# Side-chain changes in a minibinder against the arsenical resistance operon repressor

The starting design was a helical minibinder of 74 residues that sat against the bacterial arsenical resistance operon repressor using its first helix, its third helix and an acidic loop.

Target sequence: MEQFAQIFKSLSDPIRLRIVMLLQNEGELCVCDLMAVLGLPQSTVSRHLAYLKRNGWVSDRRQGIWMKYRVSSDCSPLCTDLMKSLLRHAAESHEAERDRSSLESFLKAKSRPCQ

Starting binder: SNPYSEEELLAIASDFLKFYEHQLRERAPEELPEAVAQIIREIEEDEDDDDEENLEEAVAGLKVAKEAIERRNQ

Structure prediction before any mutation:
């Protein structure tokens, strides 16, 4: 039961929920993309990403000098079902729409990759 | 109190500091303790974060990493 409790605990934070929804919607993002959309400093975003990675929700890969993050393809069936439920119920919220719009605008205006 | 051993705290810090790799790469080894201390101050100044446990874990890990670097520099 502890393992299941940890899965729920790892998502019981508004910042982490927004991160996983953004990654799921866009597929893969850098830290600077998340910082710009969330309006949060690197230290905060990095702390939550590290926590999500440690708990199996996200994975990273190096692309040149960038670190890219995505929702882990290895997350358990429970993690997968929770993500589907989250997307179904939260995707039309005002906050989710604002995050999607902010990301779209940021990516359009971005002249070079994160770093 | 945090439930992590010193070794686990160092692993947490190492994982966190990956996000700062490009910033820290330019620093001489003797400059690294102050660079880590600055990151700790930035985290501790974030009063709007709801996740105190996650914040405490990160700070504890970074403090252990800073001390390890200091010992190595001596």
């Amino acid at each position: 039961m502890e393992q299941f409790a940890q899965i729920f605990k790892s998502l019981s934070d508004p910042i982490r929920l927004r991160i996983v929804m953004l990654l799921q919607n866009e597929g893969e993002l850098c830290v600077c993309d998340l910082m710009a959309v969330l309006g949060l400093p690197q230290s905060t975003v990095s702390r939550h990403l590290a926590y999500l990675k440690r708990n199996g929700w996200v994975s990273d890969r190096r692309q040149g000098i960038w670190m890219k993050y995505r929702v882990s393809s290895d997350c358990s069936p429970l993690c997968t079902d929770l993500m589907k439920s989250l997307l179904r119920h939260a995707a039309e919220s005002h906050e989710a729409e604002r995050d999607r719009s902010s990301l779209e605008s940021f990516l359009k205006a971005k002249s070079r990759p994160c770093q | 109190s945090n439930p992590y051993s010193e070794e686990e705290l160092l692993a947490i810090a190492s994982d966190f500091l990956k996000f700062y790799e490009h910033q820290l790469r330019e620093r001489a080894p003797e400059e690294l303790p102050e660079a880590v201390a600055q990151i700790i101050r930035e985290i501790e100044e974030d009063e709007d974060d709801d996740d105190e446990e996650n914040l405490e874990e990160a700070v504890a890990g970074l403090k252990v990493a800073k001390e390890a670097i200091e010992r190595r520099n001596q």

Every structure and every effect on binding described here was computed, not measured.

Binder helix 1 lay across the target helix spanning Q42 to R54, with salt bridges to target K53, D60 and R62. The loop faced target D13, R16, R47 and H48, while binder helix 3 reached target K9, R47, Y51 and R54. Each mutant was made from the best design so far, the incumbent, and compared with it.

## E53A

The predicted affinity conferred by E53A about equalled that of the starting design. The helix 3 glutamate had formed a salt bridge with target K9, whereas alanine made no lasting contact. The bridge apparently contributed little, as is common for ion pairs that compete with water. The change was not kept.

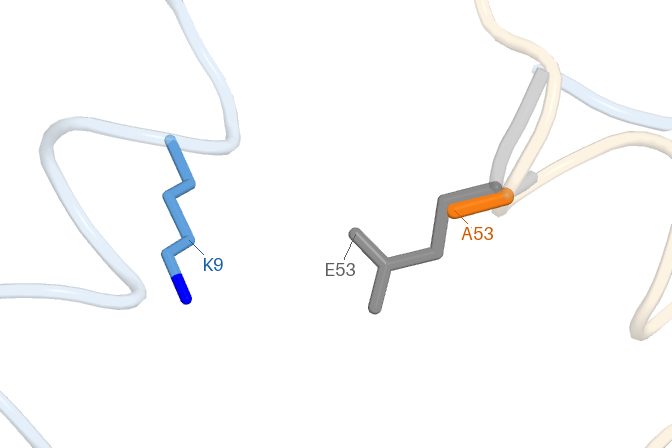
E53A beside target K9, with the old side chain gray, the new one orange and the target blue. Each close-up shows one of several predicted models, with close polar atoms joined by dashes; the text goes by what most predictions agree on, which may be fewer bonds.

## D51E

When D51E was introduced, predicted binding was greatly weakened, and the change was dropped. The loop aspartate had paired with target R16 while lying near the like-charged D13. An extra methylene may have upset that balance, but the mutant could not be placed reliably, so its contacts were unknown.

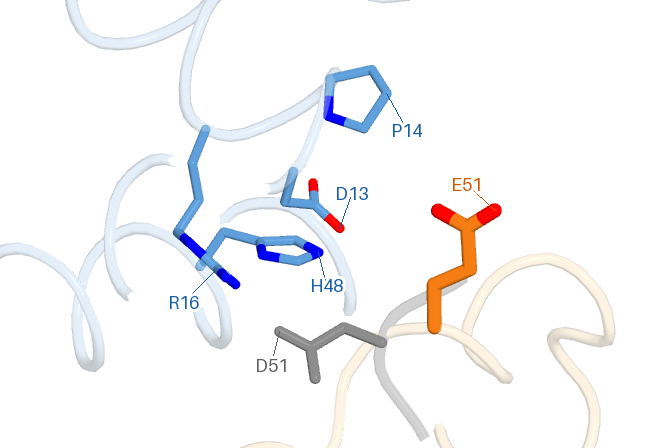
D51E laid onto the earlier pose, with target D13, P14, R16 and H48.

## F16I

The F16I mutant was predicted to bind more tightly and became the incumbent. On helix 1, phenylalanine had rested against target S43, S46 and R47. Isoleucine kept only R47, and binder H22 gained packing against target I65. Perhaps the smaller side chain let the helix settle more comfortably.

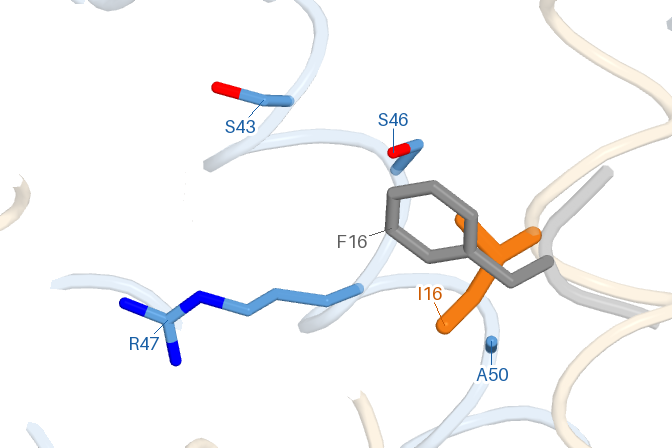
F16I with target S43, S46, R47 and A50.

## F19Y

F19Y was neutral for modelled binding and was set aside. The helix 1 phenylalanine had contacted target V31, S46, L49 and Y69, with a backbone hydrogen bond to Q42. Tyrosine lay against target V31 and Q42, and binder K18 picked up target M67. The hydroxyl seemed to rearrange the packing without finding a hydrogen-bond partner.

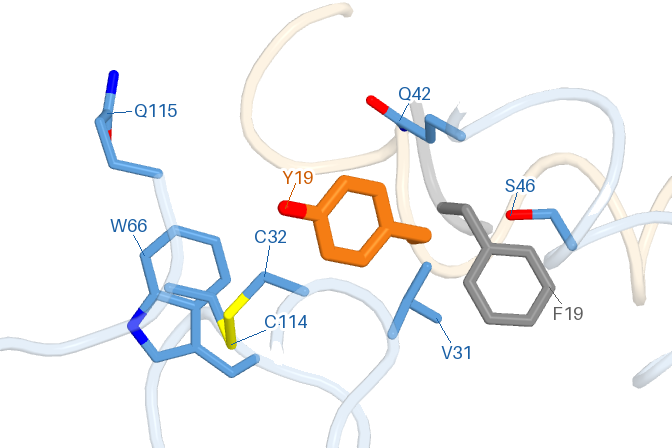
F19Y among target residues including V31, Q42, S46 and W66.

## H22Y

The computed grip of the H22Y mutant neither tightened nor loosened, so histidine stayed. This helix 1 residue had leaned on target I65 and hydrogen-bonded to its backbone. Tyrosine preserved only the packing, which suggested that the hydrogen bond was dispensable.

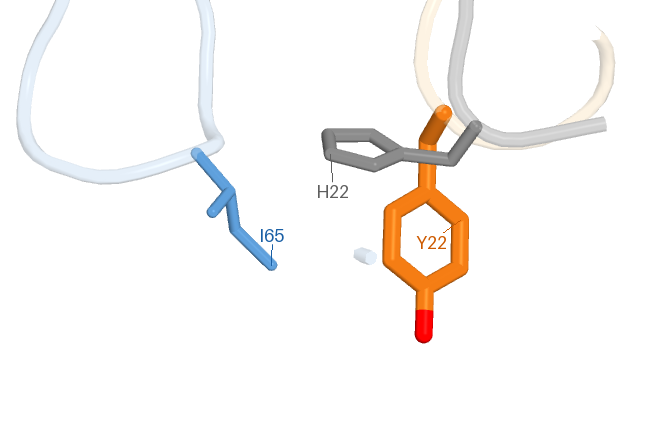
H22Y beside target I65.

## Q23I

The predicted affinity with Q23I trailed far behind the incumbent's, and glutamine was retained. Its amide had reached from helix 1 to hydrogen-bond with target Q42, something an isoleucine side chain cannot do. That bond may have anchored the helix, although the mutant gave no dependable binding arrangement to inspect.

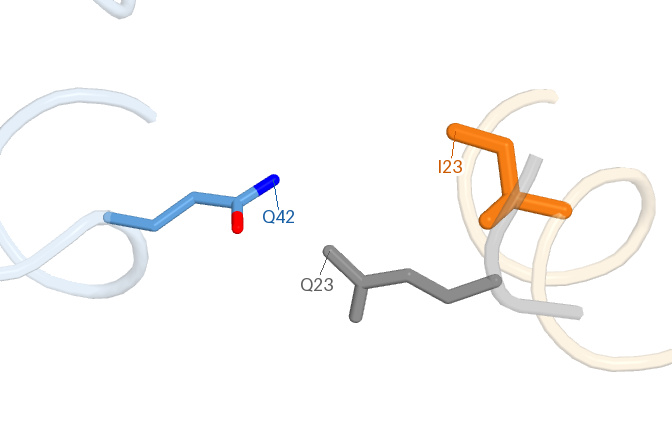
Q23I laid onto the earlier pose, beside target Q42.

## Y20G and D49L

When Y20G and D49L were introduced together, modelled binding was left essentially unchanged, and neither was kept. On helix 1, Y20 had packed against target Q42 and hydrogen-bonded to the S43 backbone; glycine only grazed Q42. In the loop, leucine gave up the aspartate's salt bridge to target R47 and hydrogen bond to H48, but also its unfavorable proximity to target D13.

Binder F19 lost contacts too, and binder D48 approached target D13. New contacts from binder D51 to target R47 and from binder K18 to target M67 may have compensated, but the two changes could not be judged separately.

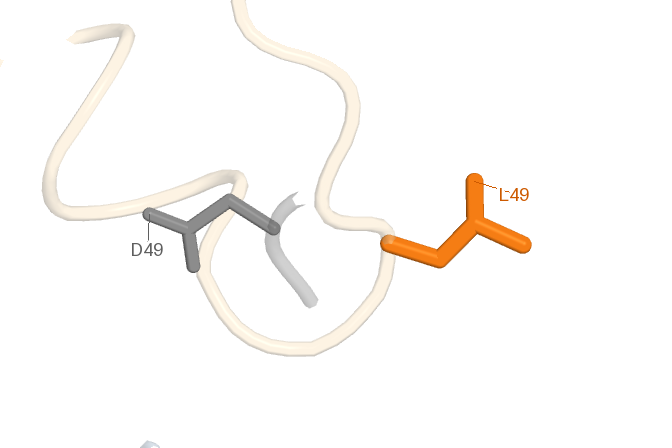
D49L, with the old binder laid onto the new pose.

## N54Y

Taken alone, N54Y was predicted to bind less tightly than the incumbent and was discarded. The helix 3 asparagine had hydrogen-bonded to target R47 and touched Y51. Tyrosine packed against both and bonded to their backbones, but binder D49 lost its hydrogen bond to target H48. The bulky ring may have made its contacts at the neighboring loop's expense.

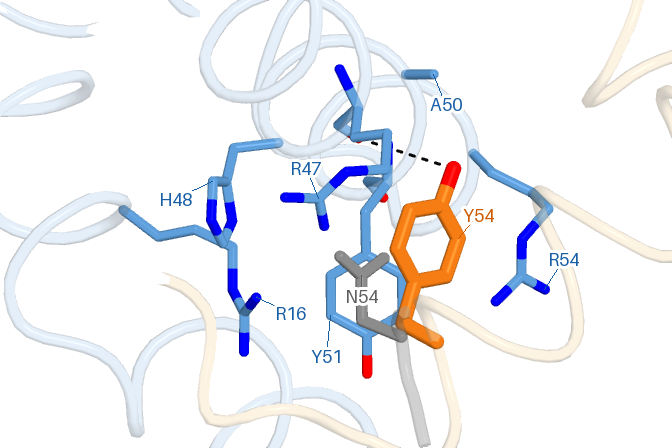
N54Y among target residues including R47, H48 and Y51.

## D15P and D49E

The combination of D15P and D49E was unfavorable for predicted binding and was dropped. Binder D15 had lain against target A50 and K53 and formed a salt bridge with the lysine; proline kept only A50. In the loop, glutamate held none of the aspartate's contacts. Packing was also lost between binder H22 and target I65, and between binder I43 and target R47. Proline could have distorted helix 1, though neither change was tested alone.

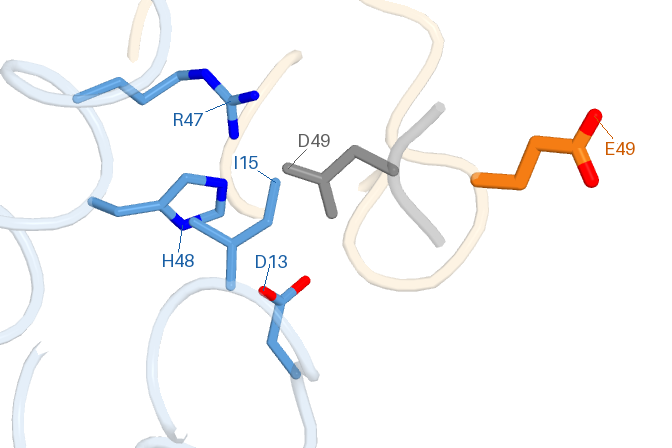
D49E with target D13, I15, R47 and H48.

## E21P

The modelled grip of the E21P mutant loosened, so the incumbent stood. Glutamate had formed a salt bridge with target R62, whereas proline merely brushed target I65 and W66. Binder I16, Y20 and Q23 also lost contacts with target R47, S43 and Q42, respectively. Such scattered losses suggested that proline, which lacks a backbone amide hydrogen, had disturbed helix 1.

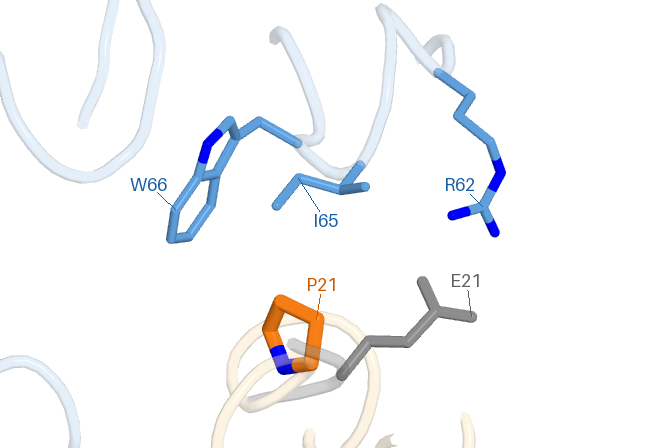
E21P with target R62, I65 and W66.

## E53W and A58E

The computed affinity conferred by E53W with A58E fell far below the incumbent's, and both were rejected. On helix 3, E53 had paired with target K9, and A58 had sat against target R47. The mutant had no trustworthy placement. Since alanine had been tolerated at binder position 53, added bulk or charge seemed a likelier cause than the missing bridge, but either change could have been responsible.

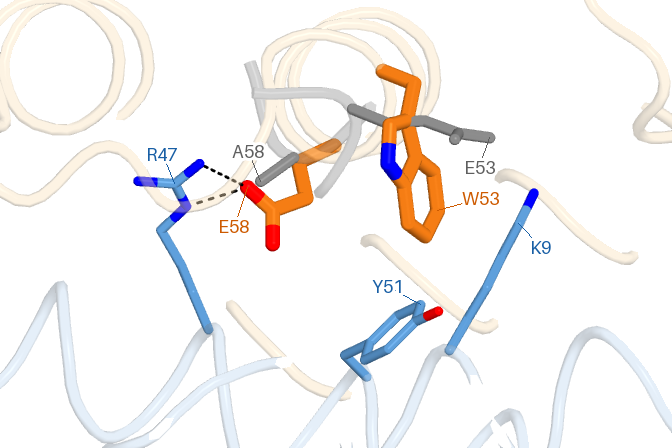
E53W and A58E with target K9, R47 and Y51.

## F19N

When F19N was introduced, predicted binding was greatly improved, and it joined F16I in the incumbent. Asparagine gave up the ring's contact with target L49 but kept V31, S46, Y69 and the backbone hydrogen bond to Q42. It also hydrogen-bonded to target S46 and Y69. Along helix 1, binder K18, H22 and R25 gained packing against target M67, W66 and I65, respectively. This hydroxyl-bearing site apparently suited a compact amide better than either aromatic ring.

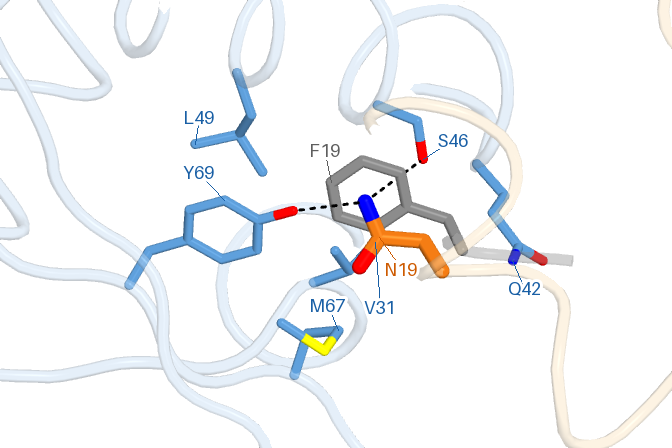
F19N with target V31, Q42, S46, L49, M67 and Y69.

## D48N

On its own, D48N was expected to bind about as tightly as the incumbent and was not adopted. The loop aspartate had no persistent partner. Asparagine reached target L40, and binder E57 met target Y51, but these additions seemed too modest to matter.

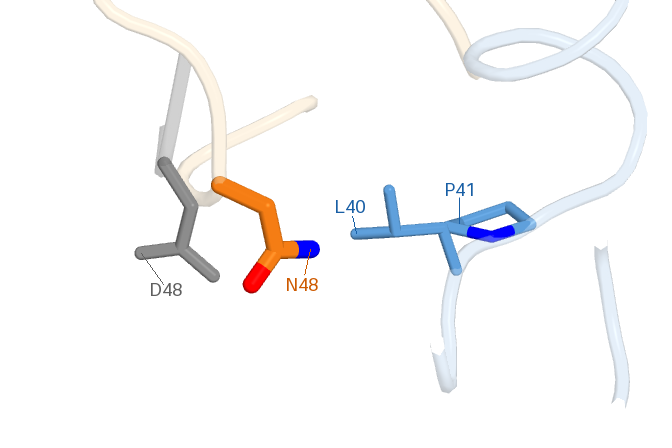
D48N beside target L40 and P41.

## H22F

H22F was neutral for computed binding, and histidine again stayed. By now it touched target I65, W66 and Q115, of which phenylalanine retained the first two. As with tyrosine, a ring against target I65 appeared to suffice at this helix 1 position.

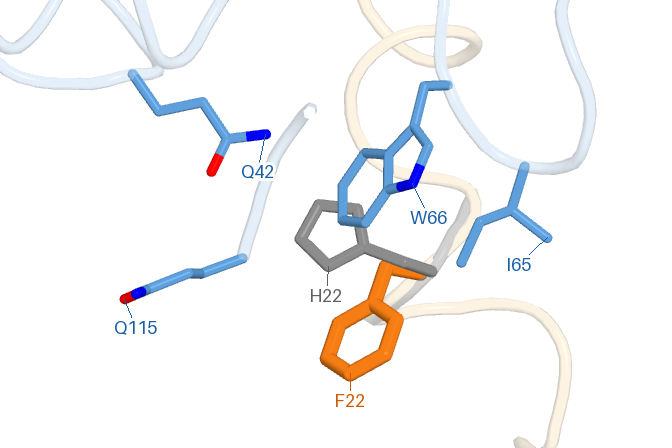
H22F with target Q42, I65, W66 and Q115.

## D48I and L55K

The predicted grip of the mutant carrying D48I and L55K tightened, and both changes entered the incumbent. Where the loop aspartate had been unengaged, isoleucine nestled against target L40, P41 and T44, a patch suited to a nonpolar side chain. On helix 3, leucine had scarcely reached target R47, while lysine packed against it despite their like charges. The salt bridge to target R47 also passed from binder D49 to D50, which gained contact with target I15. Better loop packing was a plausible explanation, but neither change could be credited alone.

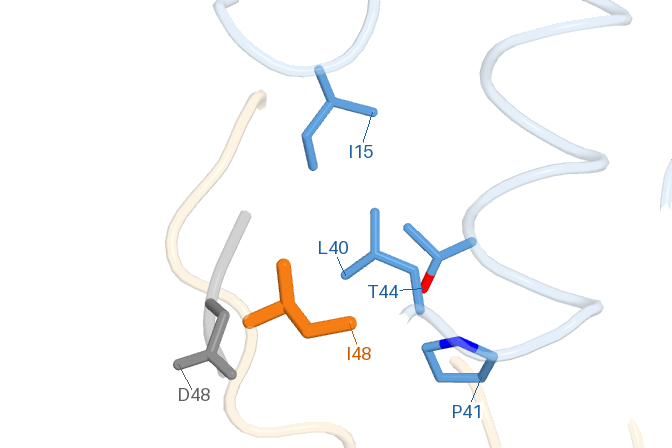
D48I with target I15, L40, P41 and T44.

## I12F

The modelled affinity conferred by I12F roughly matched the incumbent's, so isoleucine remained. It had rested on target R54 from helix 1. Phenylalanine added target A50 and Y51, and binder Y4 gained packing and a hydrogen bond to target R54. The contacts did not explain why this brought no benefit.

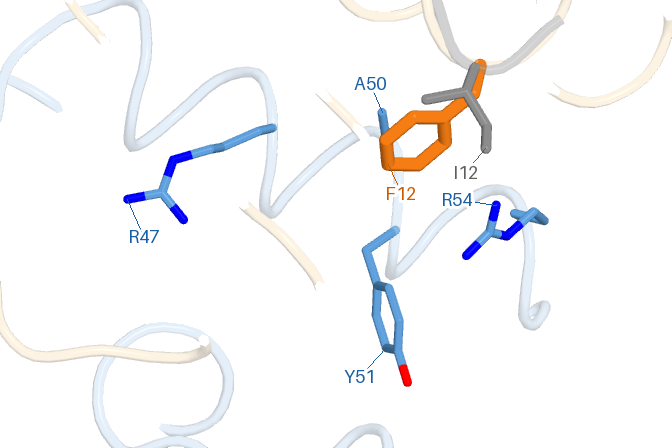
I12F with target R47, A50, Y51 and R54.

## The final design and what the target favored

The best design carried F16I, F19N, D48I and L55K. It was predicted to bind far better than the start, with a confidently modelled interface.

Final binder: SNPYSEEELLAIASDILKNYEHQLRERAPEELPEAVAQIIREIEEDEIDDDEENKEEAVAGLKVAKEAIERRNQ

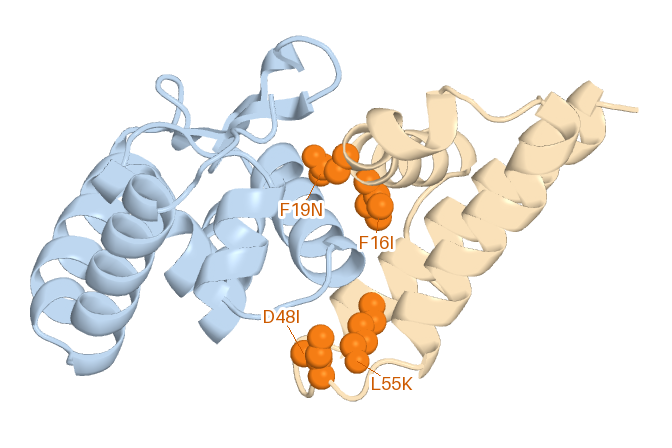
The final complex, with the target pale blue, the binder pale orange and the changed side chains as orange spheres.

The predictions favored an unbroken first helix, with isoleucine rather than phenylalanine at binder position 16, a small amide at 19 bonding to target S46 and Y69, and glutamine at 23 facing target Q42. Beyond that helix, they favored aspartate at binder position 51 beside target R16, asparagine at 54 against target R47, and nonpolar isoleucine at 48 together with lysine at 55. Binder position 22 accepted each ring tried, 12 accepted a larger hydrophobe, and 53 could do without its salt bridge.

The binder changes to avoid, by the same predictions, were proline in helix 1, a longer acid at 51, isoleucine at 23, a bulky ring at 54, and E53W combined with A58E. Well-matched size and hydrogen bonding appeared to count for more than simply touching more of the target.